The site on 8-oxo-dGTP diphosphatase poses a mixed chemical problem: aromatic rings, leucines and prolines lie among glutamates and exposed backbone groups. A binder has to cover the greasy surface without leaving buried polar atoms unpartnered. Every structure and binding effect described here is computed, and none is measured.

Target sequence: MKTIHAVAGILMRNSRLLVAERPKGKPYSGFWEFPGGKIEQNESGESALKRELQEELGIEVMAASHLFDHTYSYPDKIVHLEIWLVAEFSGEPKSLENQAIQWLTREEILSLPLLEGNWPVMDKLVSIF

Starting antibody Fv: VH: EVQLVESGPGLVKPSETLSLTCTVSRFSIDDDYWTWIRQPPGKGLEWIGGIFPNGMARYSSWAKSRVTISVDTSKNQFSLKLSSVTAADTAVYYCARLLLGPGKKRGAFDLWGQGTLVTVSS VL: DIQMTQSPSSLSASVGDRVTITCQSIKSNPRVPLGWYQQKPGKAPKLLIYEASKLQSGVPSRFSGSGSGTDFTLTISSLQPEDFATYYCAGLYVPPYEVTFGQGTKVEIK

Structure prediction before any mutation:
Amino acid sequence: MKTIHAVAGILMRNSRLLVAERPKGKPYSGFWEFPGGKIEQNESGESALKRELQEELGIEVMAASHLFDHTYSYPDKIVHLEIWLVAEFSGEPKSLENQAIQWLTREEILSLPLLEGNWPVMDKLVSIF
Amino acid sequence: EVQLVESGPGLVKPSETLSLTCTVSRFSIDDDYWTWIRQPPGKGLEWIGGIFPNGMARYSSWAKSRVTISVDTSKNQFSLKLSSVTAADTAVYYCARLLLGPGKKRGAFDLWGQGTLVTVSS
Amino acid sequence: DIQMTQSPSSLSASVGDRVTITCQSIKSNPRVPLGWYQQKPGKAPKLLIYEASKLQSGVPSRFSGSGSGTDFTLTISSLQPEDFATYYCAGLYVPPYEVTFGQGTKVEIK
């Protein structure tokens, strides 16, 4: 059972959160998630967040703060996820990795097939915001 | 109208494998949650499991050891295999769509097949 | 281990009666609310109410749903001849994307 350390960025605009759909041909295709990715060896969570959001969305993170961590066990792996609020960014988010992206309200997100490990994150976000 | 149709043998011998296919017409299996539900004669509805178009399946606790659900999006079909059947597996088997996605009615079973009776008898 | 308990398991009523059926979940799941379904003999179930209280298109307004958390109610304000059927509640629990049906409530002619 492998363990993965990753970051997810919470981007908020006009009471909406940015979510991304995993593209066809990838594991869990069609499921939705908060954007982010793996923390590389000798990389901080904040550095990973900035790198992943630049690669996936083409944005430059200007200010971010750590919110909380969450661990979820999938059948094939354990994911340790750092949740970061992206308080300030430059550029307009766009799909650079063939993922669909949408700005959705919290209520709209409830109707999605969200990755299972992201549901507890969503619960904690509701209690904070 | 959208049609989900269950097909497969109506009679299965004990200890053998029950095998059913749900064929979906007018709609593509490219989103939503596609499920199997059964109803023993005179009894209530019992969820067996479901599958997402990406092939990820989930099962009720009793089904995990005996059931495999699969999907073939190119044929617009999903299937059920239930191994080691007994008389207790005699039921009407339904396939059904459970809605999930942006703007959809959350968790609604909006489409059902007409059901097919499978009898387990020697 | 998710369970749904419907009450009553059966009832007898006359045309024009108000009918109330309850559904109780052992655990609260506010993410995906409950649905109500009607089944007539020999037919597949039919969606009546989704998200606990929202009426499905084409379903008569005498049907209503209420409740949240662990306790849900289906009400038929004035029972009609075509309403004699069995009623089920069902919930989708996320995670892990598992479904549970209540055991059903049979509504019979008194």

Numbering runs sequentially along each chain. Antibody residues are marked heavy-chain or light-chain, and all others belong to the target. Each candidate is made from the best design so far, the parent.

## Candidate 1

Heavy-chain Arg58Val replaces a CDR-H2 arginine that forms a salt bridge with Glu116, and light-chain Pro95Ser replaces a CDR-L3 proline lying against Glu116 and Trp119. With both in place, the antibody is predicted to bind far more loosely. No reliable pose emerges, but losing two partners of Glu116 at once is a plausible cause.

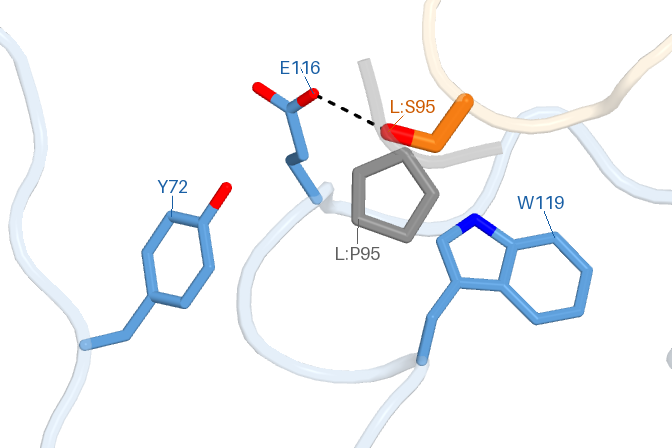
Light-chain Pro95Ser, with the old side chain gray, the new one orange, and target Tyr72, Glu116 and Trp119 blue. Only one of the repeated predictions is pictured each time, with dashes for its possible hydrogen bonds; the text follows the consensus of the predictions, so the two can differ.

## Candidate 2

Heavy-chain Pro102Ser changes a CDR-H3 contact with Leu112. Light-chain Arg31Gln changes a CDR-L1 arginine that rests on Trp119 and pairs with Asp123. According to the prediction, this variant binds much worse than the parent. Its placement is uncertain; serine may be a poor neighbour for leucine, though the two effects cannot be separated.

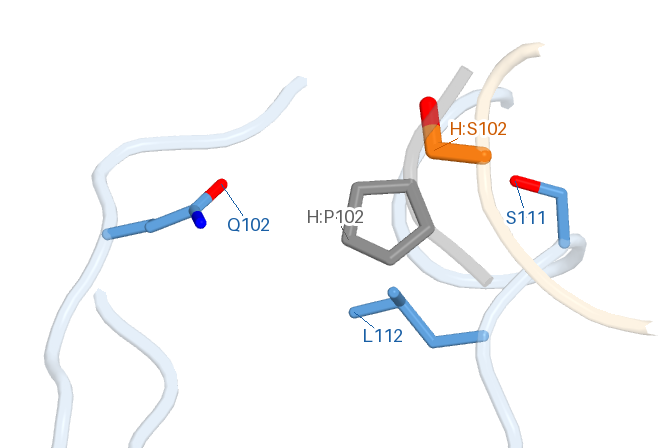
Heavy-chain Pro102Ser beside target Gln102, Ser111 and Leu112.

## Candidate 3

Heavy-chain Arg106Trp alters a residue lying along Leu110 and Ser111, while light-chain Pro95Lys alters the proline against Glu116 and Trp119. The computed result is much weaker binding. There is no dependable geometry to inspect, but a flexible, charged lysine may substitute badly for a compact ring, even near a glutamate.

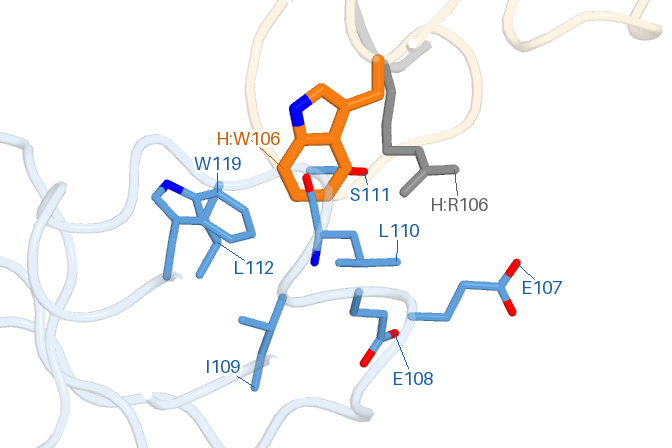
Heavy-chain Arg106Trp laid onto the parent's pose, near target Leu110, Ser111 and Trp119.

## Candidate 4

Heavy-chain Pro102Ile and light-chain Arg31Gly replace the proline on Leu112 and the arginine that meets Trp119 and Asp123. Judged against the parent, the pair improves predicted binding, and both substitutions are carried forward.

The isoleucine reaches Leu104 and Glu108 as well as Leu112, and heavy-chain Arg58 gains a contact with Pro75. The glycine only grazes Leu110 and Trp119. Fuller coverage of the leucines is the likeliest benefit, although neither substitution is tested alone. The Asp123 salt bridge appears dispensable in this setting.

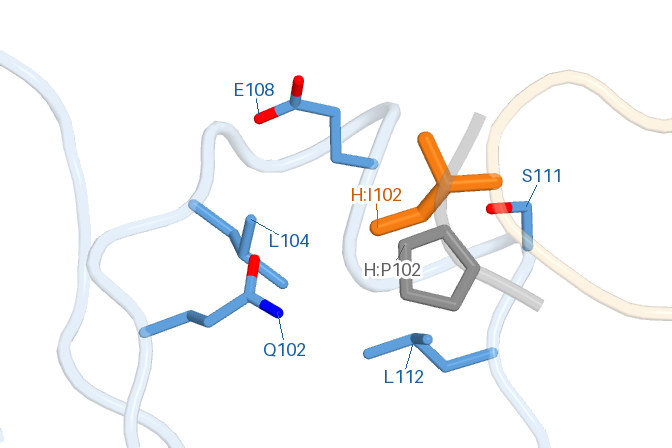
Heavy-chain Pro102Ile with target Leu104, Glu108 and Leu112.

## Candidate 5

Heavy-chain Arg106Ile changes the contact with Leu110 and Ser111. Light-chain Tyr97Asp replaces a tyrosine that sits against Phe31, Pro113 and Glu116 and hydrogen-bonds to Trp119 and the Leu114 backbone. Once these are made, modelled binding is far looser, with no trustworthy pose. Aspartate is probably too short to replace the ring, and it would bring negative charge toward Glu116.

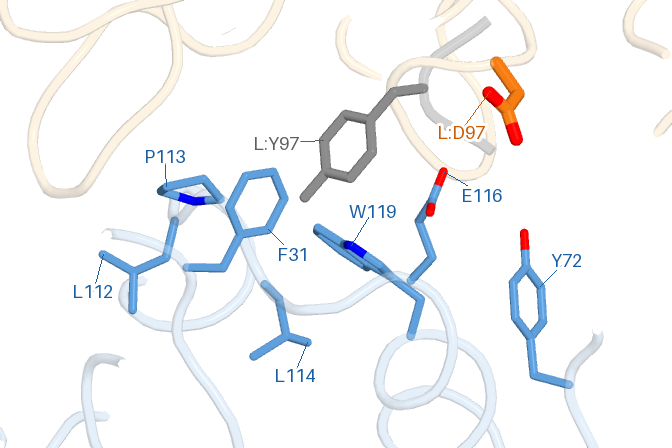
Light-chain Tyr97Asp overlaid on the parent's pose, among target Phe31, Leu114, Glu116 and Trp119.

## Candidate 6

Heavy-chain Asn54Met/Arg106Ile accompanies light-chain Tyr97Phe. The asparagine touches Phe31 and hydrogen-bonds to the Ser29 backbone, the arginine lies along Leu110 and Ser111, and the tyrosine bonds to Leu114 and Trp119. The prediction puts this variant far below the parent. The complex is poorly defined, but methionine lacks the amide and phenylalanine the hydroxyl, so lost hydrogen bonds may be responsible.

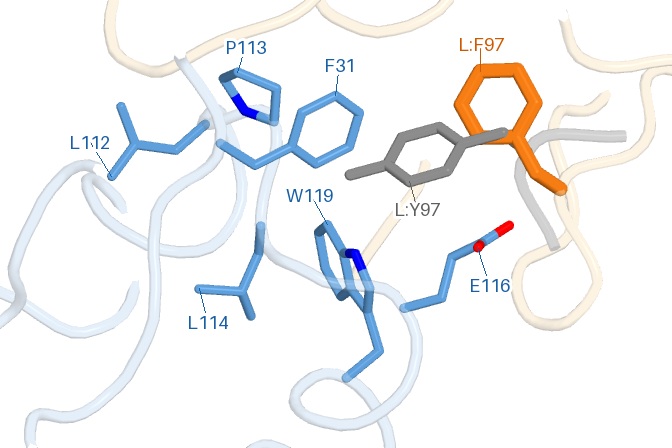
Light-chain Tyr97Phe placed in the parent's pose, with target Phe31, Leu114 and Trp119.

## Candidate 7

Heavy-chain Leu100Ile/Arg106Leu comes with light-chain Gly31Ser. In the parent, the leucine just brushes Ser111, the arginine contacts Leu110 and Ser111, and the glycine scarcely reaches Leu110 and Trp119. Computation gives tighter binding, and this candidate becomes the parent.

Heavy-chain Ile100 now rests on Pro113 and light-chain Ser31 on Trp119, while heavy-chain Leu106 keeps the Ser111 contact. Turning two marginal contacts into proper packing may explain the gain, but the credit belongs to all three substitutions together.

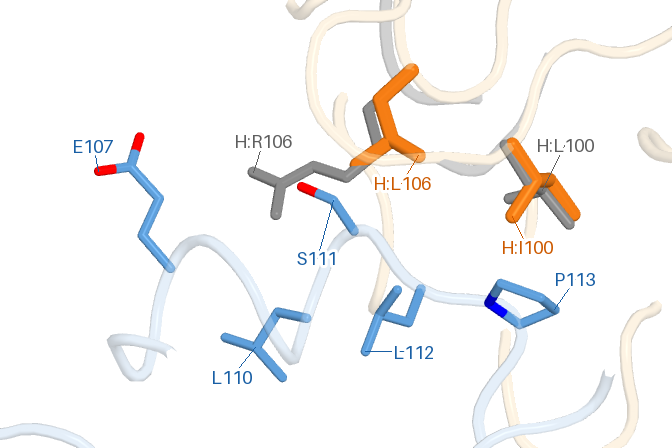
Heavy-chain Leu100Ile/Arg106Leu along target Leu110, Ser111 and Pro113.

## Candidate 8

Heavy-chain Phe52Ser replaces a ring touching Phe31. Light-chain Asn29Lys/Pro95Ser replaces an asparagine with no persistent contact and the proline that now meets Tyr72, Glu116 and Trp119. Relative to the parent, predicted binding is greatly diminished. The model settles on no clear arrangement; exchanging two rings for serines probably strips packing from the target's aromatics.

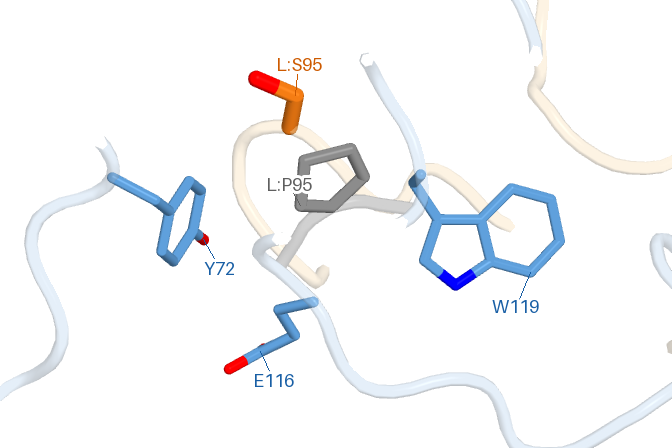
Light-chain Pro95Ser superposed on the parent's pose, beside target Tyr72, Glu116 and Trp119.

## Candidate 9

Heavy-chain Asn54Gly/Arg58Tyr/Ile102Pro changes the asparagine at Tyr28, Ser29 and Phe31, the arginine at Pro75 and Glu116, and the isoleucine at Leu104, Glu108 and Leu112. With these installed, the antibody is expected to bind much more loosely.

The tyrosine contacts Phe31 and hydrogen-bonds to Glu116, but cannot form a salt bridge. The glycine hardly reaches Ser29, and the proline covers only Leu112. New packing elsewhere, on Leu112 and Pro113, apparently fails to repay these losses.

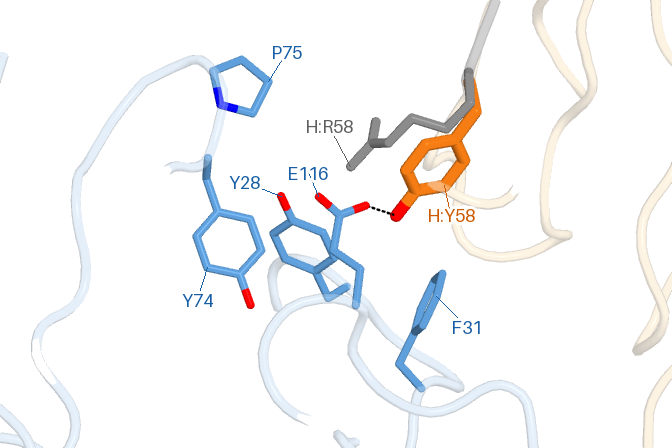
Heavy-chain Arg58Tyr with target Phe31, Pro75 and Glu116.

## Candidate 10

Heavy-chain Leu106Lys alters the Ser111 contact, and light-chain Ser31Val/Tyr97Phe alters the serine on Trp119 and the tyrosine bonded to Leu114 and Trp119. The variant is predicted to bind far worse than the parent, and its contacts cannot be assigned. As in candidate 6, the missing hydroxyl is a suspect, again confounded by other substitutions.

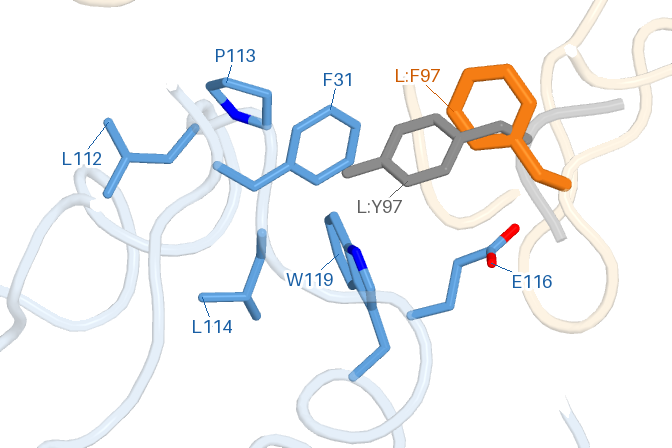
Light-chain Tyr97Phe laid onto the parent's pose, near target Pro113, Leu114 and Trp119.

## Candidate 11

Heavy-chain Arg58Glu/Ile100Gly replaces the salt-bridge partner of Glu116 and the side chain on Pro113. Light-chain Pro95Ser replaces the ring against Tyr72, Glu116 and Trp119. Computed binding is much weaker, without a credible pose. Putting a carboxylate opposite Glu116 should be repulsive, and the other two substitutions probably give up packing.

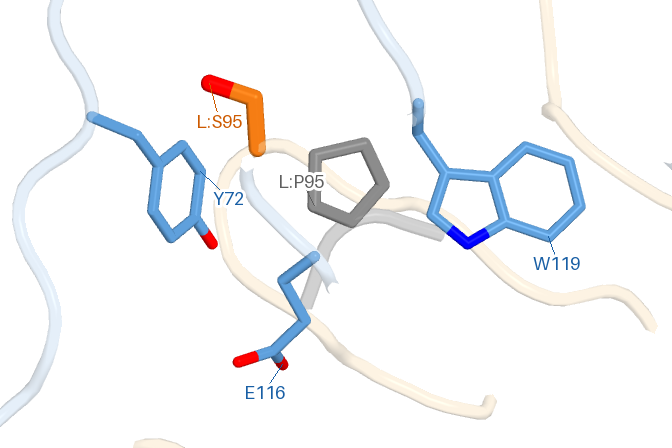
Light-chain Pro95Ser set in the parent's pose, with target Tyr72, Glu116 and Trp119.

## Candidate 12

Heavy-chain Gly101Leu/Ile102Arg changes a glycine whose backbone hydrogen-bonds to that of Ser111, and the isoleucine on Leu104, Glu108 and Leu112. Light-chain Pro96Tyr changes a proline skimming Tyr72 and Glu116. Against the parent, the set sharply reduces predicted binding.

The antibody shifts: the leucine meets Phe31 and Pro113, the arginine meets Lys24 and hydrogen-bonds to Ser29, and the tyrosine finds Trp119. Despite other new contacts, heavy-chain Asn54 loses its hold on Ser29 and Phe31. The bulkier CDR-H3 may no longer fit its original seat.

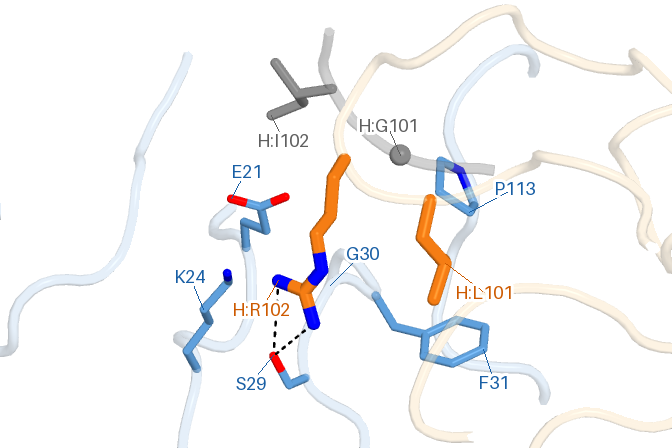
Heavy-chain Gly101Leu/Ile102Arg, with the parent laid onto the new pose, near target Lys24, Ser29, Phe31 and Pro113.

## Candidate 13

Heavy-chain Arg58Leu/Leu106Tyr and light-chain Tyr97Gln replace the arginine paired with Glu116, the leucine on Ser111, and the tyrosine among Phe31, Leu114, Glu116 and Trp119. After these changes, the modelled antibody holds the target far more loosely. Its orientation is unresolved, but removing both a charge partner and an aromatic neighbour from Glu116 is likely costly.

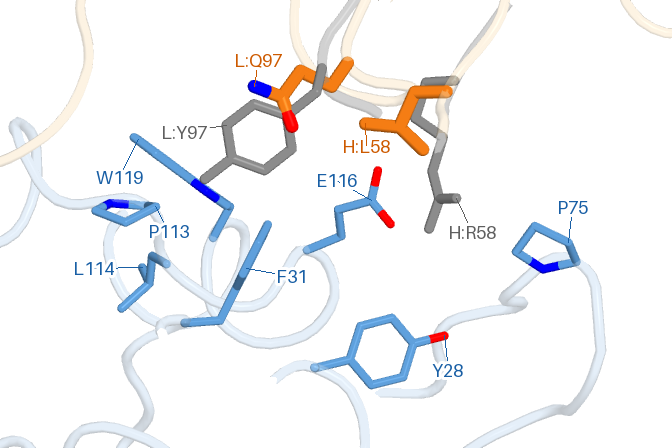
Light-chain Tyr97Gln and heavy-chain Arg58Leu overlaid on the parent's pose, around target Phe31, Pro75, Glu116 and Trp119.

## Candidate 14

Heavy-chain Phe52Ile/Asn54Leu/Leu106Ile changes the ring on Phe31, the asparagine at Tyr28, Ser29 and Phe31, and the leucine on Ser111. By the prediction, binding is much worse than the parent's. No firm structure explains it, though aliphatic side chains would supply neither aromatic packing nor a hydrogen bond to Ser29.

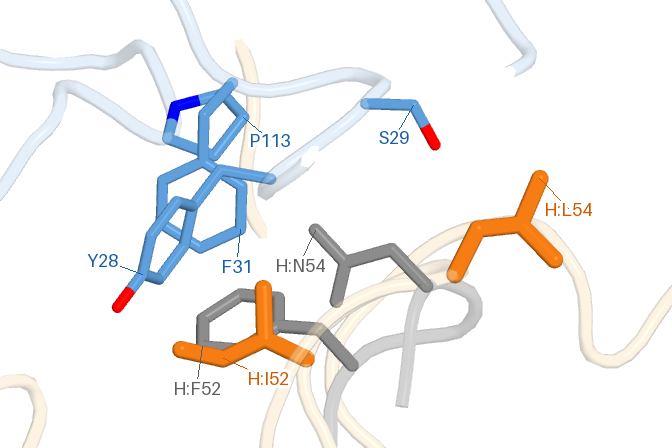
Heavy-chain Phe52Ile/Asn54Leu placed in the parent's pose, beside target Tyr28, Ser29 and Phe31.

## Candidate 15

Light-chain Ser31Leu/Val94Trp/Pro95Tyr enlarges three residues that all touch Trp119, the proline also meeting Tyr72 and Glu116. The calculation returns far weaker binding. Crowding around the target's tryptophan is a reasonable guess, with no reliable pose to confirm it.

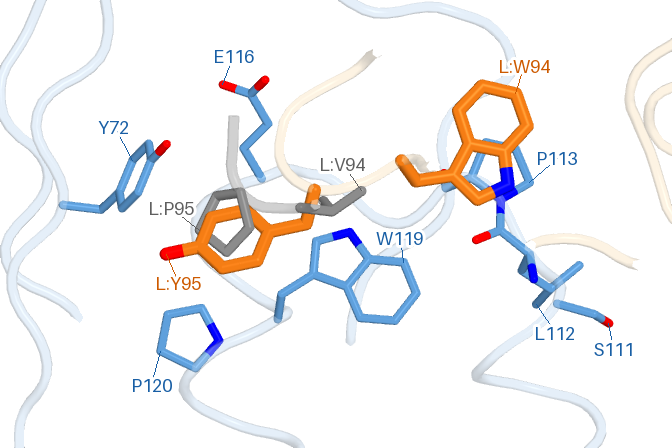
Light-chain Val94Trp/Pro95Tyr with target Tyr72, Glu116 and Trp119.

## Candidate 16

Heavy-chain Phe52Pro replaces the ring against Phe31, and light-chain Asn29Phe replaces a residue without lasting target contact. Compared with the parent, the pair greatly diminishes predicted binding.

The proline touches Tyr28 and Phe31 in a shifted pose. New polar contacts form with Lys24 and Tyr28, but heavy-chain Asn54 loses Tyr28, Ser29 and Phe31. Since the new phenylalanine makes no steady contact either, disturbance of CDR-H2 by proline seems the likelier cause.

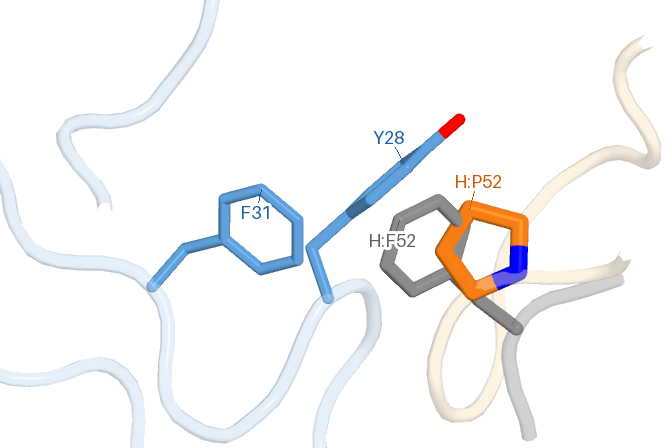
Heavy-chain Phe52Pro, with the parent superposed on the new pose, beside target Tyr28 and Phe31.

## Candidate 17

Heavy-chain Ile102Glu/Leu106Phe changes the isoleucine on Leu104, Glu108 and Leu112 and the leucine on Ser111. Light-chain Ser31Glu changes the serine on Trp119. With all three present, binding is predicted to be far looser, and the new contacts are uncertain. The added carboxylates may be repelled by Glu108 and Asp123, and would be expensive to bury against nonpolar surface.

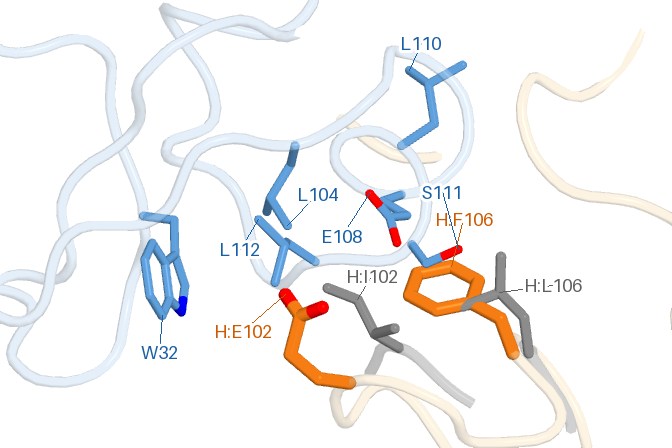
Heavy-chain Ile102Glu/Leu106Phe laid onto the parent's pose, near target Leu104, Glu108, Ser111 and Leu112.

## The resulting design

Candidate 7 is the best overall, with a confidently modelled interface and predicted binding far better than the starting antibody's. It carries heavy-chain Leu100Ile/Pro102Ile/Arg106Leu and light-chain Arg31Ser.

Final sequence: VH: EVQLVESGPGLVKPSETLSLTCTVSRFSIDDDYWTWIRQPPGKGLEWIGGIFPNGMARYSSWAKSRVTISVDTSKNQFSLKLSSVTAADTAVYYCARLLIGIGKKLGAFDLWGQGTLVTVSS VL: DIQMTQSPSSLSASVGDRVTITCQSIKSNPSVPLGWYQQKPGKAPKLLIYEASKLQSGVPSRFSGSGSGTDFTLTISSLQPEDFATYYCAGLYVPPYEVTFGQGTKVEIK

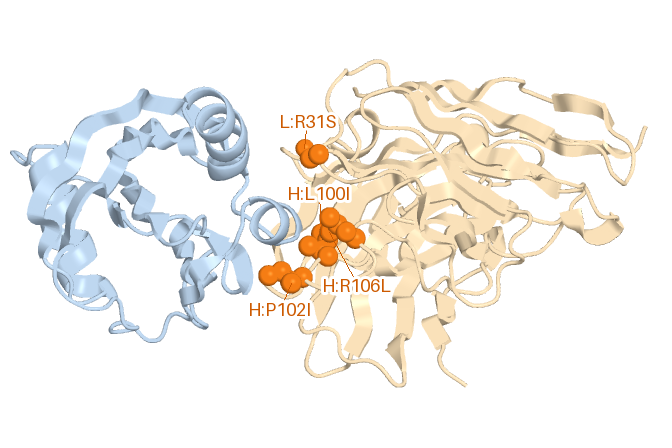
The whole final complex, with the target pale blue, the antibody pale orange, and side chains that differ from the start as orange spheres.

## What this target wants

Every candidate combines substitutions, so preferences at single positions remain inferences. Around Glu116 and Trp119, the predictions favor a positive charge at heavy-chain 58 and tyrosine at light-chain 97, which offers both a ring and hydrogen bonding. Compact residues complete that patch: light-chain Ser31, Val94 and Pro95.

At Tyr28, Ser29 and Phe31, the favored arrangement has an aromatic ring at heavy-chain 52 and a small hydrogen-bonding amide at heavy-chain 54. Heavy-chain Met56 packs alongside, though it is never varied.

From Leu104 to Pro113, the predictions favor branched aliphatic side chains, as in heavy-chain Ile100, Ile102 and Leu106, with heavy-chain Gly101 keeping its backbone bond to Ser111. Both improvements include changes in this loop.

The predictions argue against polar or charged residues at heavy-chain 102, acids facing the target's glutamates, and several bulky groups around Trp119. They also disfavor trading the polar contacts with Ser29, Leu114 and Glu116 for hydrophobic surface alone.